An arginine on a strand of a bacterial Rieske domain-containing protein offered a binder both a charged tip to pair with and a long stem to lean against. That protein was the target, and the binder was a nanobody (VHH).

Target sequence: MTPPPRRWARITDSVADILRRGAWYPIVEDTSNGHIVVDVRTGERVRLSLSDVSVRQQPPDQWSVVTRTGVLRPTLGGKQGSTVVTTYGVCPHCHERQEFDGKPARLKCPCCGRESAVDWSQTC

Starting nanobody: QVQLVESGGGLVQPGGSLRLSCAASGRFFSYIDYNWVRQPPGKGLEWVSGISKDGSSTTYADSVEGRFTIIRDNDKKMVYLQMTSLKTEDTAVYYCARTDPGTNLVEYEGQGTQVTVSS

Backbone model:
């Protein structure tokens, strides 16, 4: 039996380790007041405004491409520096972030092992 | 919908003190690590200080450690930078910035606040 269709939301902002820019989350509740509720993981629910997300009717099956511009903060062994531009993928299945080597059409996730196309037509 | 608004800058003499404020909007403030970065005249941006989401960890660039203190107030959605023993080298536009947890980049959106340390 095929489960009923489910909607999925991708946010346009990063929220710490709760919501990742570029990650798709299943919508578990849709309200008439312009908000949705997504399931982020381990039963945690987050309410979002529809104006802050992209929505799709099918399970996510492509890596999202995210480009960020920022200042590198020091880490263990890291270099404090000027503005950098970083482009990375977000796995449609497990949300793992992965830097690209070149501009691949498909990428295997090192975390969950699944291979998916990369959506270069739309950056986050 | 998070926006960052810096304030509290001004003209001070060397050795003086100043407290910068960062007002954040958005309901996820308490989930986010915050930072201060600065841009000295004619130079690139440099990271100054960071504070973890729960306030339990603070970090500082070597050039400001012992003189600057980063503070957050999660109830008011505020981040502060308490600056003491100011030097002319501290002259810069100061920006409040969020840490992206996956990339270790700090991202600023505000106009910044000017700090000028001059005799």
């Amino acid at each position: 039996m095929t489960p009923p269709p489910r909607r999925w939301a991708r946010i346009t902002d990063s929220v710490a380790d709760i919501l990742r820019r570029g990650a798709w989350y299943p919508i578990v509740e849709d309200t008439s007041n312009g908000h949705i509720v997504v399931d982020v993981r381990t039963g945690e629910r987050v309410r979002l405004s529809l104006s802050d997300v992209s929505v799709r009717q099918q399970p996510p099956d492509q890596w999202s491409v995210v480009t960020r511009t920022g200042v590198l903060r020091p880490t263990l062994g890291g270099k404090q520096g000027s503005t950098v531009v970083t482009t990375y993928g977000v796995c449609p299945h497990c949300h793992e972030r992965q830097e690209f080597d070149g501009k691949p059409a498909r990428l295997k996730c090192p975390c969950c092992g699944r291979e998916s196309a990369v959506d270069w037509s739309q950056t986050c | 919908q998070v926006q960052l608004v810096e304030s509290g800058g001004g003209l001070v003499q060397p050795g003086g003190s100043l407290r910068l404020s960062c007002a954040a909007s958005g309901r996820f403030f308490s989930y986010i690590d915050y930072n201060w970065v600065r841009q000295p005249p004619g130079k690139g941006l440099e990271w100054v200080s960071g504070i973890s989401k729960d306030g339990s960890s603070t970090t500082y660039a070597d050039s400001v450690e012992g003189r600057f203190t980063i503070i957050r107030d999660n109830d008011k959605k505020m981040v502060y930078l308490q600056m003491t023993s100011l030097k002319t080298e501290d002259t810069a536009v100061y920006y409040c910035a969020r840490t992206d947890p996956g990339t270790n980049l700090v991202e600023y959106e505000g106009q910044g606040t000017q700090v000028t340390v001059s005799s």

All structures were modelled, and all effects on binding were predicted by scoring them, not measured. Numbering ran sequentially along each chain, without an antibody scheme.

The arginine, target Arg68, formed a salt bridge with binder Glu107 and lay against binder Leu105. The starting nanobody served as the current lead until a superior variant replaced it, and only such variants passed on their substitutions.

The variant p.Thr103Glu + p.Asn104Gly was far inferior by the score. Binder Thr103 had rested on target Thr86 and Tyr88, while Asn104 only grazed the target. No reliable pose emerged, so either misplaced charge or a looser loop could have been responsible.

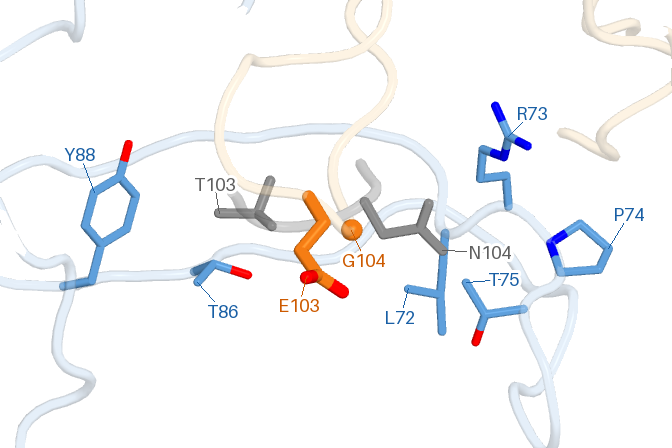
Substitutions p.Thr103Glu + p.Asn104Gly overlaid on the earlier pose, with old side chains gray, new ones orange, and target residues, including Arg73, Thr86 and Tyr88, blue. Here and below, any dashes link polar atoms that lie close in one sampled model; some don't hold up in repeat predictions, and the text doesn't count them.

With p.Pro101Trp + p.Val106Gln, the score was far inferior. Binder Pro101 had touched target Ala16, and binder Val106 had lain against target Val71 and Arg73, hydrogen-bonding backbone to backbone with Val71. The variant could not be placed confidently; losing a strand-favoring valine may have disturbed that pairing.

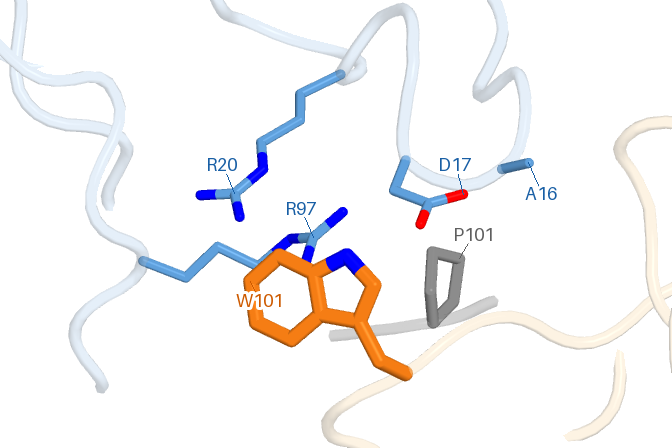
Substitution p.Pro101Trp overlaid on the earlier pose, near target Ala16, Asp17, Arg20 and Arg97.

The combination p.Phe28Tyr + p.Thr103Asn + p.Tyr108Arg scored as inferior. Binder Phe28 had nestled among target Val15, Val46 and Leu48, a greasy patch that might have disfavored a hydroxyl. However, the packing threonine changed too, as did Tyr108, which had no steady partner, and the new pose was uncertain.

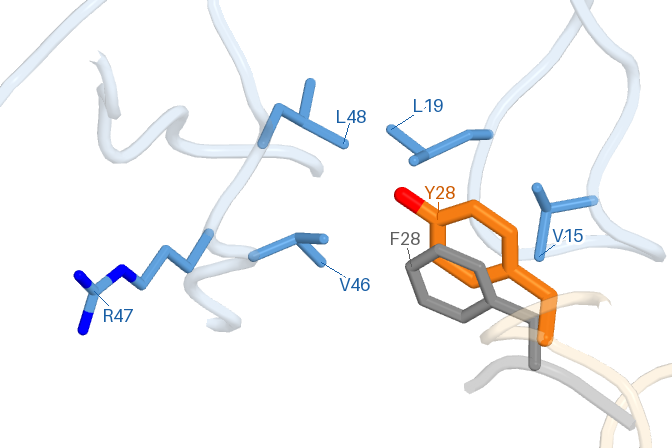
Substitution p.Phe28Tyr overlaid on the earlier pose, near target Val15, Val46 and Leu48.

The pair p.Arg27Ser + p.Tyr108Arg was inferior by the score. Binder Arg27 had leaned on target Arg47 and hydrogen-bonded to its backbone. Serine was perhaps too short for this, but no dependable pose confirmed it, and Arg108 remained a suspect.

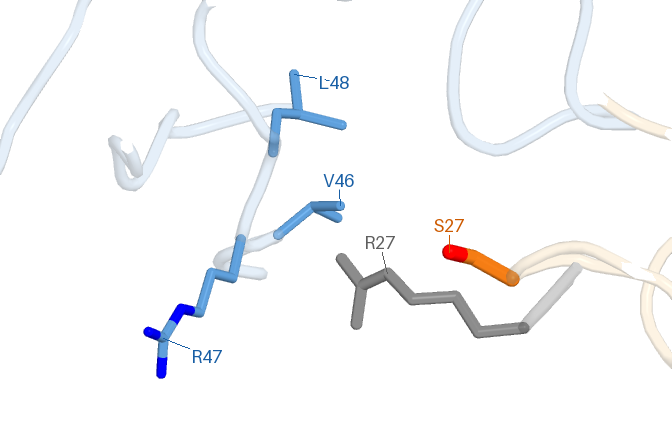
Substitution p.Arg27Ser overlaid on the earlier pose, beside target Val46, Arg47 and Leu48.

Scoring rated p.Thr99Asp + p.Val106Trp far inferior. Binder Thr99 had only brushed target Arg73, whereas binder Val106 had paired with the target strand. A bulky indole may have crowded that pairing, although the variant's placement was unresolved.

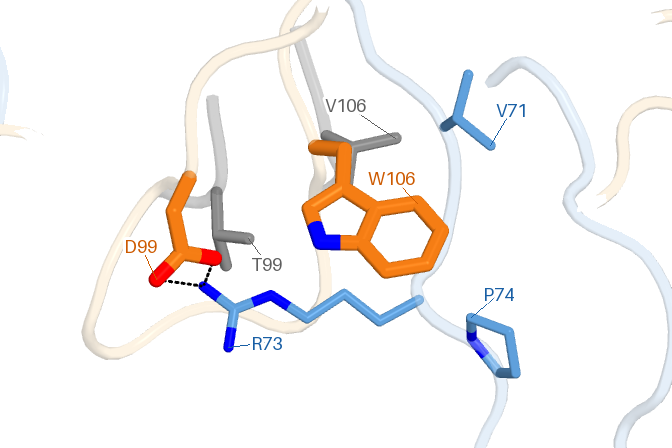
Substitutions p.Thr99Asp + p.Val106Trp with target Val71, Arg73 and Pro74.

The variant p.Thr99Asn + p.Leu105Thr proved far inferior by the score. Binder Leu105 had fitted among target Arg68, Gly70, Leu72 and Val84. No trustworthy pose resulted, but the smaller, more polar threonine probably filled that space poorly.

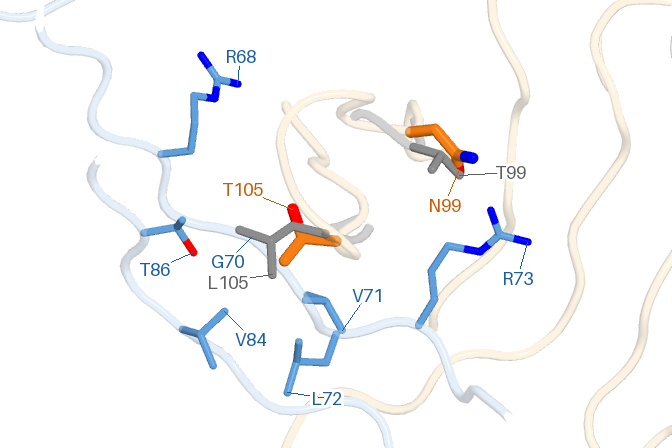
Substitutions p.Thr99Asn + p.Leu105Thr with target Arg68, Leu72, Arg73 and Val84.

The combination p.Pro101Glu + p.Gly102Asn + p.Asn104Asp was far superior by the score and became the current lead. Where binder Gly102 had scarcely reached target Arg97, Asn102 lay against it and formed a hydrogen bond. Binder Asp104 settled on target Leu76. These gains may have outweighed the repulsion expected between binder Glu101 and nearby target Asp17, though no substitution was tested alone.

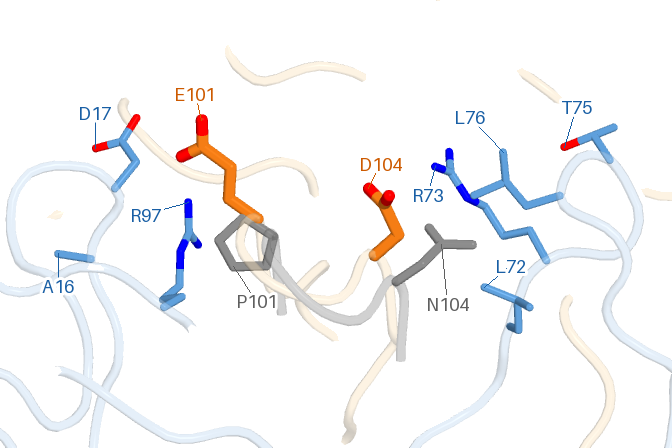
Substitutions p.Pro101Glu + p.Asn104Asp with target Asp17, Leu76 and Arg97.

By the score, p.Asn102Asp + p.Asp104Asn was superior, and it took over as the current lead. Binder Asp102 formed salt bridges with target Arg20 and Arg97, also holding Arg97 through packing and a backbone hydrogen bond. The restored Asn104 still met target Leu76, so matching an acid to the arginines seemed the likelier explanation.

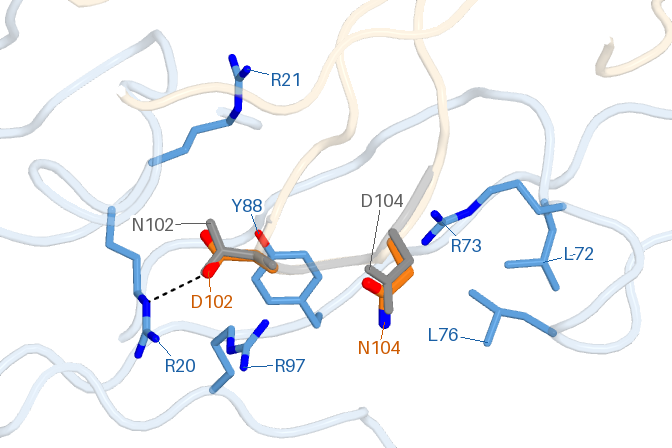
Substitutions p.Asn102Asp + p.Asp104Asn with target Arg20, Leu76 and Arg97.

The pair p.Phe28Val + p.Thr99Trp scored as inferior. In the current lead, binder Phe28 reached target Val15 and Ile18; valine reached only Val15. Binder Trp99 gained packing against target Arg73, but binder Arg27 lost its hydrogen bond, and binder Tyr31 and Val106 lost their packing against target Ile18 and Val71, respectively. The scattered losses apparently exceeded the gain.

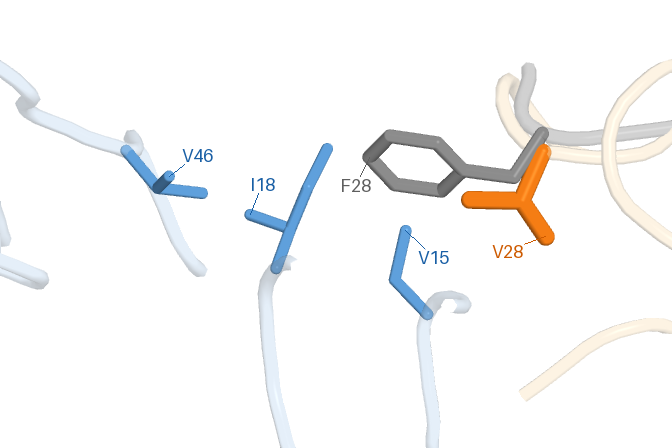
Substitution p.Phe28Val with target Val15, Ile18 and Val46.

For p.Asp100Glu + p.Asp102Gly, the score was far inferior. Binder residue 100 traded a hydrogen bond to target Ser14 for one to Tyr88 and salt bridges to Arg68 and Arg97. Binder Gly102 gave up the bridges to target Arg20 and Arg97, which binder Glu101 took over, while binder Thr103 came away from target Arg68, Thr86 and Tyr88. New charge pairs seemingly could not replace close packing.

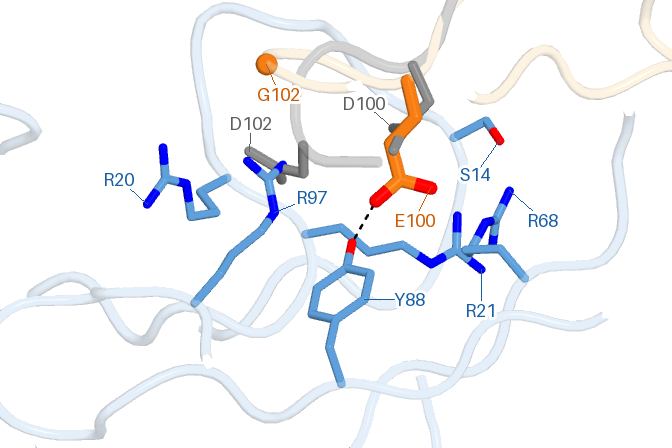
Substitutions p.Asp100Glu + p.Asp102Gly with target Arg20, Arg68, Tyr88 and Arg97.

The variant p.Glu101Pro + p.Asp102Gly + p.Glu107Leu was far inferior by the score. Glycine again surrendered the bridges to target Arg20 and Arg97, and proline lost a hydrogen bond to the backbone of target Asp17. Binder Leu107 still touched target Arg68, whose salt bridge passed to binder Asp100. The stripped position 102 was a plausible cause, shared with the preceding variant.

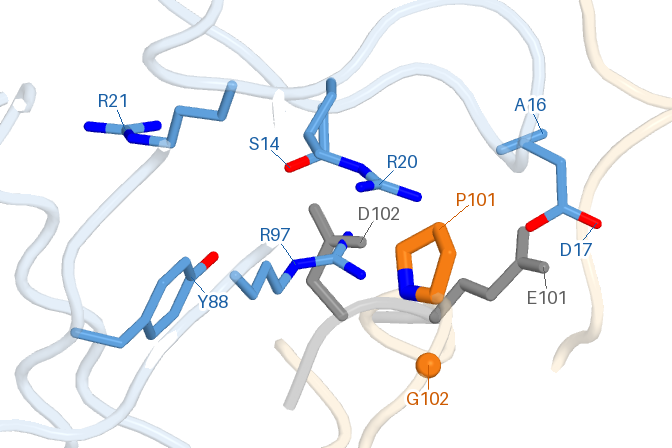
Substitutions p.Glu101Pro + p.Asp102Gly with target Asp17, Arg20 and Arg97.

Scoring found p.Asp100Gln + p.Asn104Trp far inferior. Binder Asp100 had hydrogen-bonded to target Ser14, and binder Asn104 had rested on target Leu76. Both replacements were larger and may have strained the loop, but no reliable pose showed how.

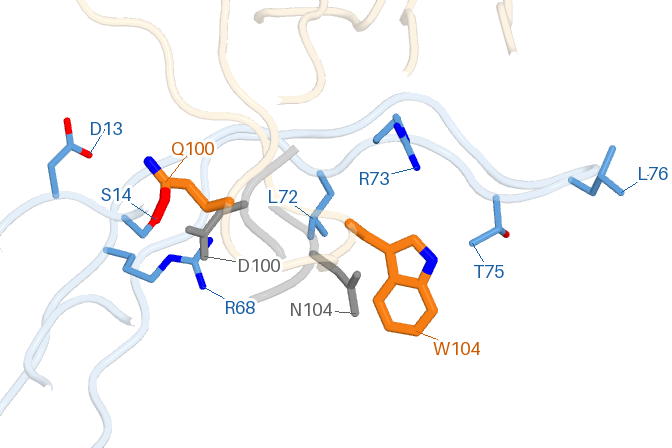
Substitutions p.Asp100Gln + p.Asn104Trp with target Ser14, Arg68 and Leu76.

The pair p.Asp102Tyr + p.Glu107Thr was superior by the score and was carried forward as the current lead. Binder Tyr102 exchanged salt bridges for packing against target Tyr88 and Arg97, while binder Thr107 only skimmed target Arg68. Neighboring acids filled in: binder Asp100 paired with target Arg68, and binder Glu101 with target Arg97. The benefit may have come from adding an aromatic surface while both arginines kept a partner.

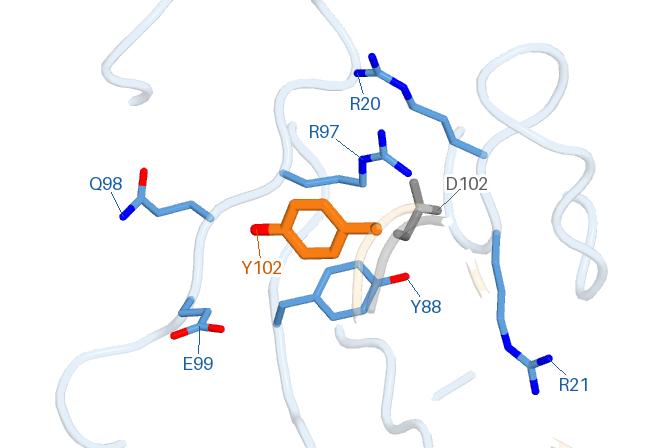
Substitution p.Asp102Tyr with target Arg20, Tyr88 and Arg97.

With p.Asp100Tyr + p.Tyr102Asp, the design scored as far inferior. Binder Tyr100 contacted target Arg21, Arg68 and Tyr88 but could not offset the charge of Arg68. Binder Asp102 bridged to target Arg97 without the ring's packing, and backbone hydrogen bonds from binder Gln1 and Leu45 disappeared. The acid and the ring thus appeared not to be interchangeable.

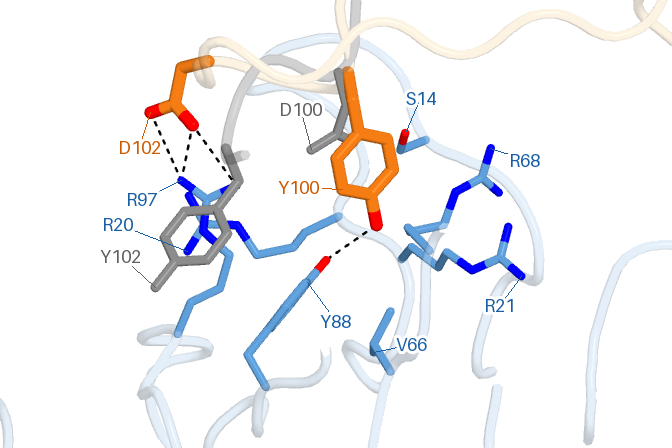
Substitutions p.Asp100Tyr + p.Tyr102Asp with target Arg21, Arg68, Tyr88 and Arg97.

The combination p.Arg98Gln + p.Tyr102Gln + p.Thr107Gln came out far inferior by the score. Glutamine offered neither the charge with which binder Arg98 had engaged target Asp13 nor the ring that had covered target Tyr88 and Arg97. Either loss could have mattered, and the new geometry was uncertain.

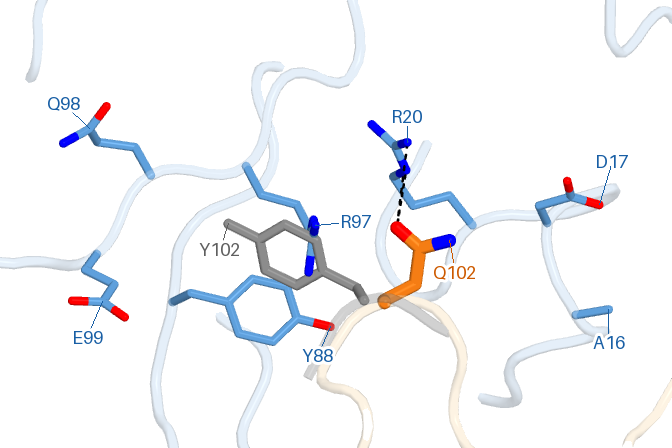
Substitution p.Tyr102Gln with target Tyr88 and Arg97.

By the score, p.Asp100Lys + p.Leu105Gln was far inferior. Lysine put a positive charge where the binder had paired with target Arg68, and glutamine put an amide where leucine had met target Leu72 and Val84. Both looked chemically unsuitable, although no convincing pose was obtained.

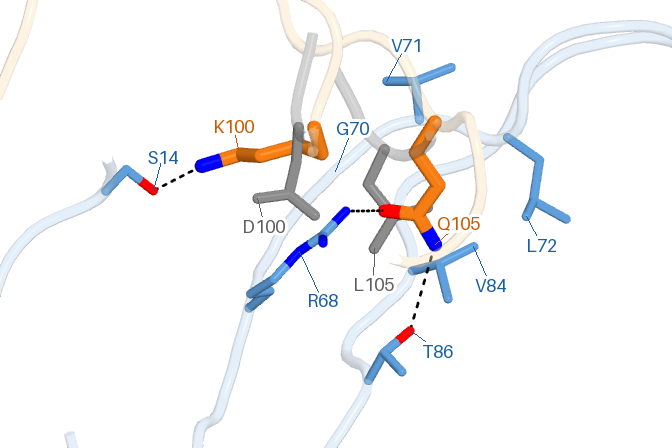
Substitutions p.Asp100Lys + p.Leu105Gln with target Arg68, Leu72 and Val84.

The variant p.Glu101Ser + p.Tyr102His + p.Leu105Asn received a far inferior score. It removed the acid paired with target Arg97, shrank the ring beside target Tyr88 and made binder position 105 polar. Its pose was unresolved, but the result echoed the other polar replacements of Leu105.

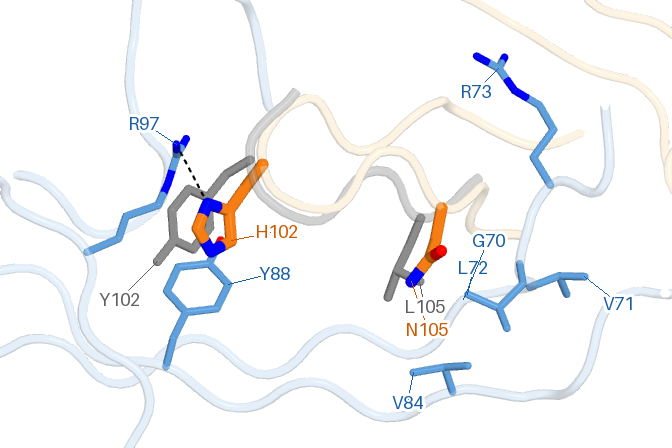
Substitutions p.Tyr102His + p.Leu105Asn with target Leu72, Val84, Tyr88 and Arg97.

The best design overall carried p.Pro101Glu + p.Gly102Tyr + p.Glu107Thr relative to the start. It was far superior to the starting nanobody by the score, and its interface was predicted with confidence.

Final nanobody: QVQLVESGGGLVQPGGSLRLSCAASGRFFSYIDYNWVRQPPGKGLEWVSGISKDGSSTTYADSVEGRFTIIRDNDKKMVYLQMTSLKTEDTAVYYCARTDEYTNLVTYEGQGTQVTVSS

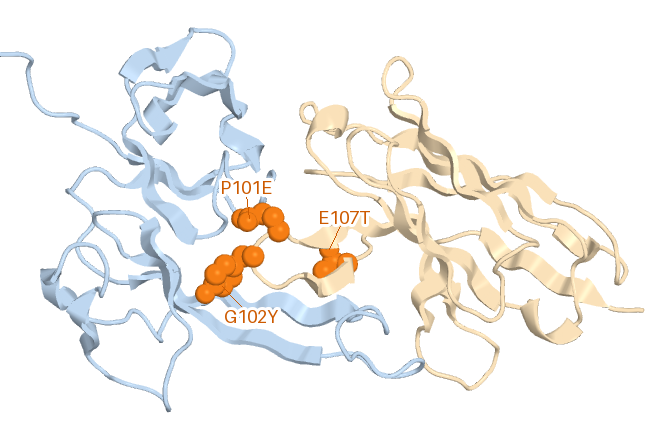
The final complex, with the target pale blue, the binder pale orange and side chains that differ from the start as orange spheres.

The predictions favored a binder whose residues 100 to 106 combined charge pairing with close packing. That meant a short acid at 100 for target Arg68, glutamate at 101 for target Arg97, and a side chain at 102 able to engage Arg97, with tyrosine also reaching target Tyr88. Binder Thr103 against target Thr86 and Tyr88, a compact polar residue at 104, hydrophobic Leu105 and strand-pairing Val106 completed the stretch. Binder Glu107 appeared dispensable when Asp100 served target Arg68 and Tyr102 was present. Around this core, binder Arg27 held the backbone of target Arg47, binder Phe28 and Tyr31 covered hydrophobic target residues, binder Leu45 and Trp47 added packing and backbone bonds, and binder Arg98 paired with target Asp13.

The predictions disfavored variants with a return to glycine at 102, larger residues at 100, polar residues at 105, or replacements of Phe28, Thr103 or Val106. Because substitutions always came in groups, each of these preferences remained an inference.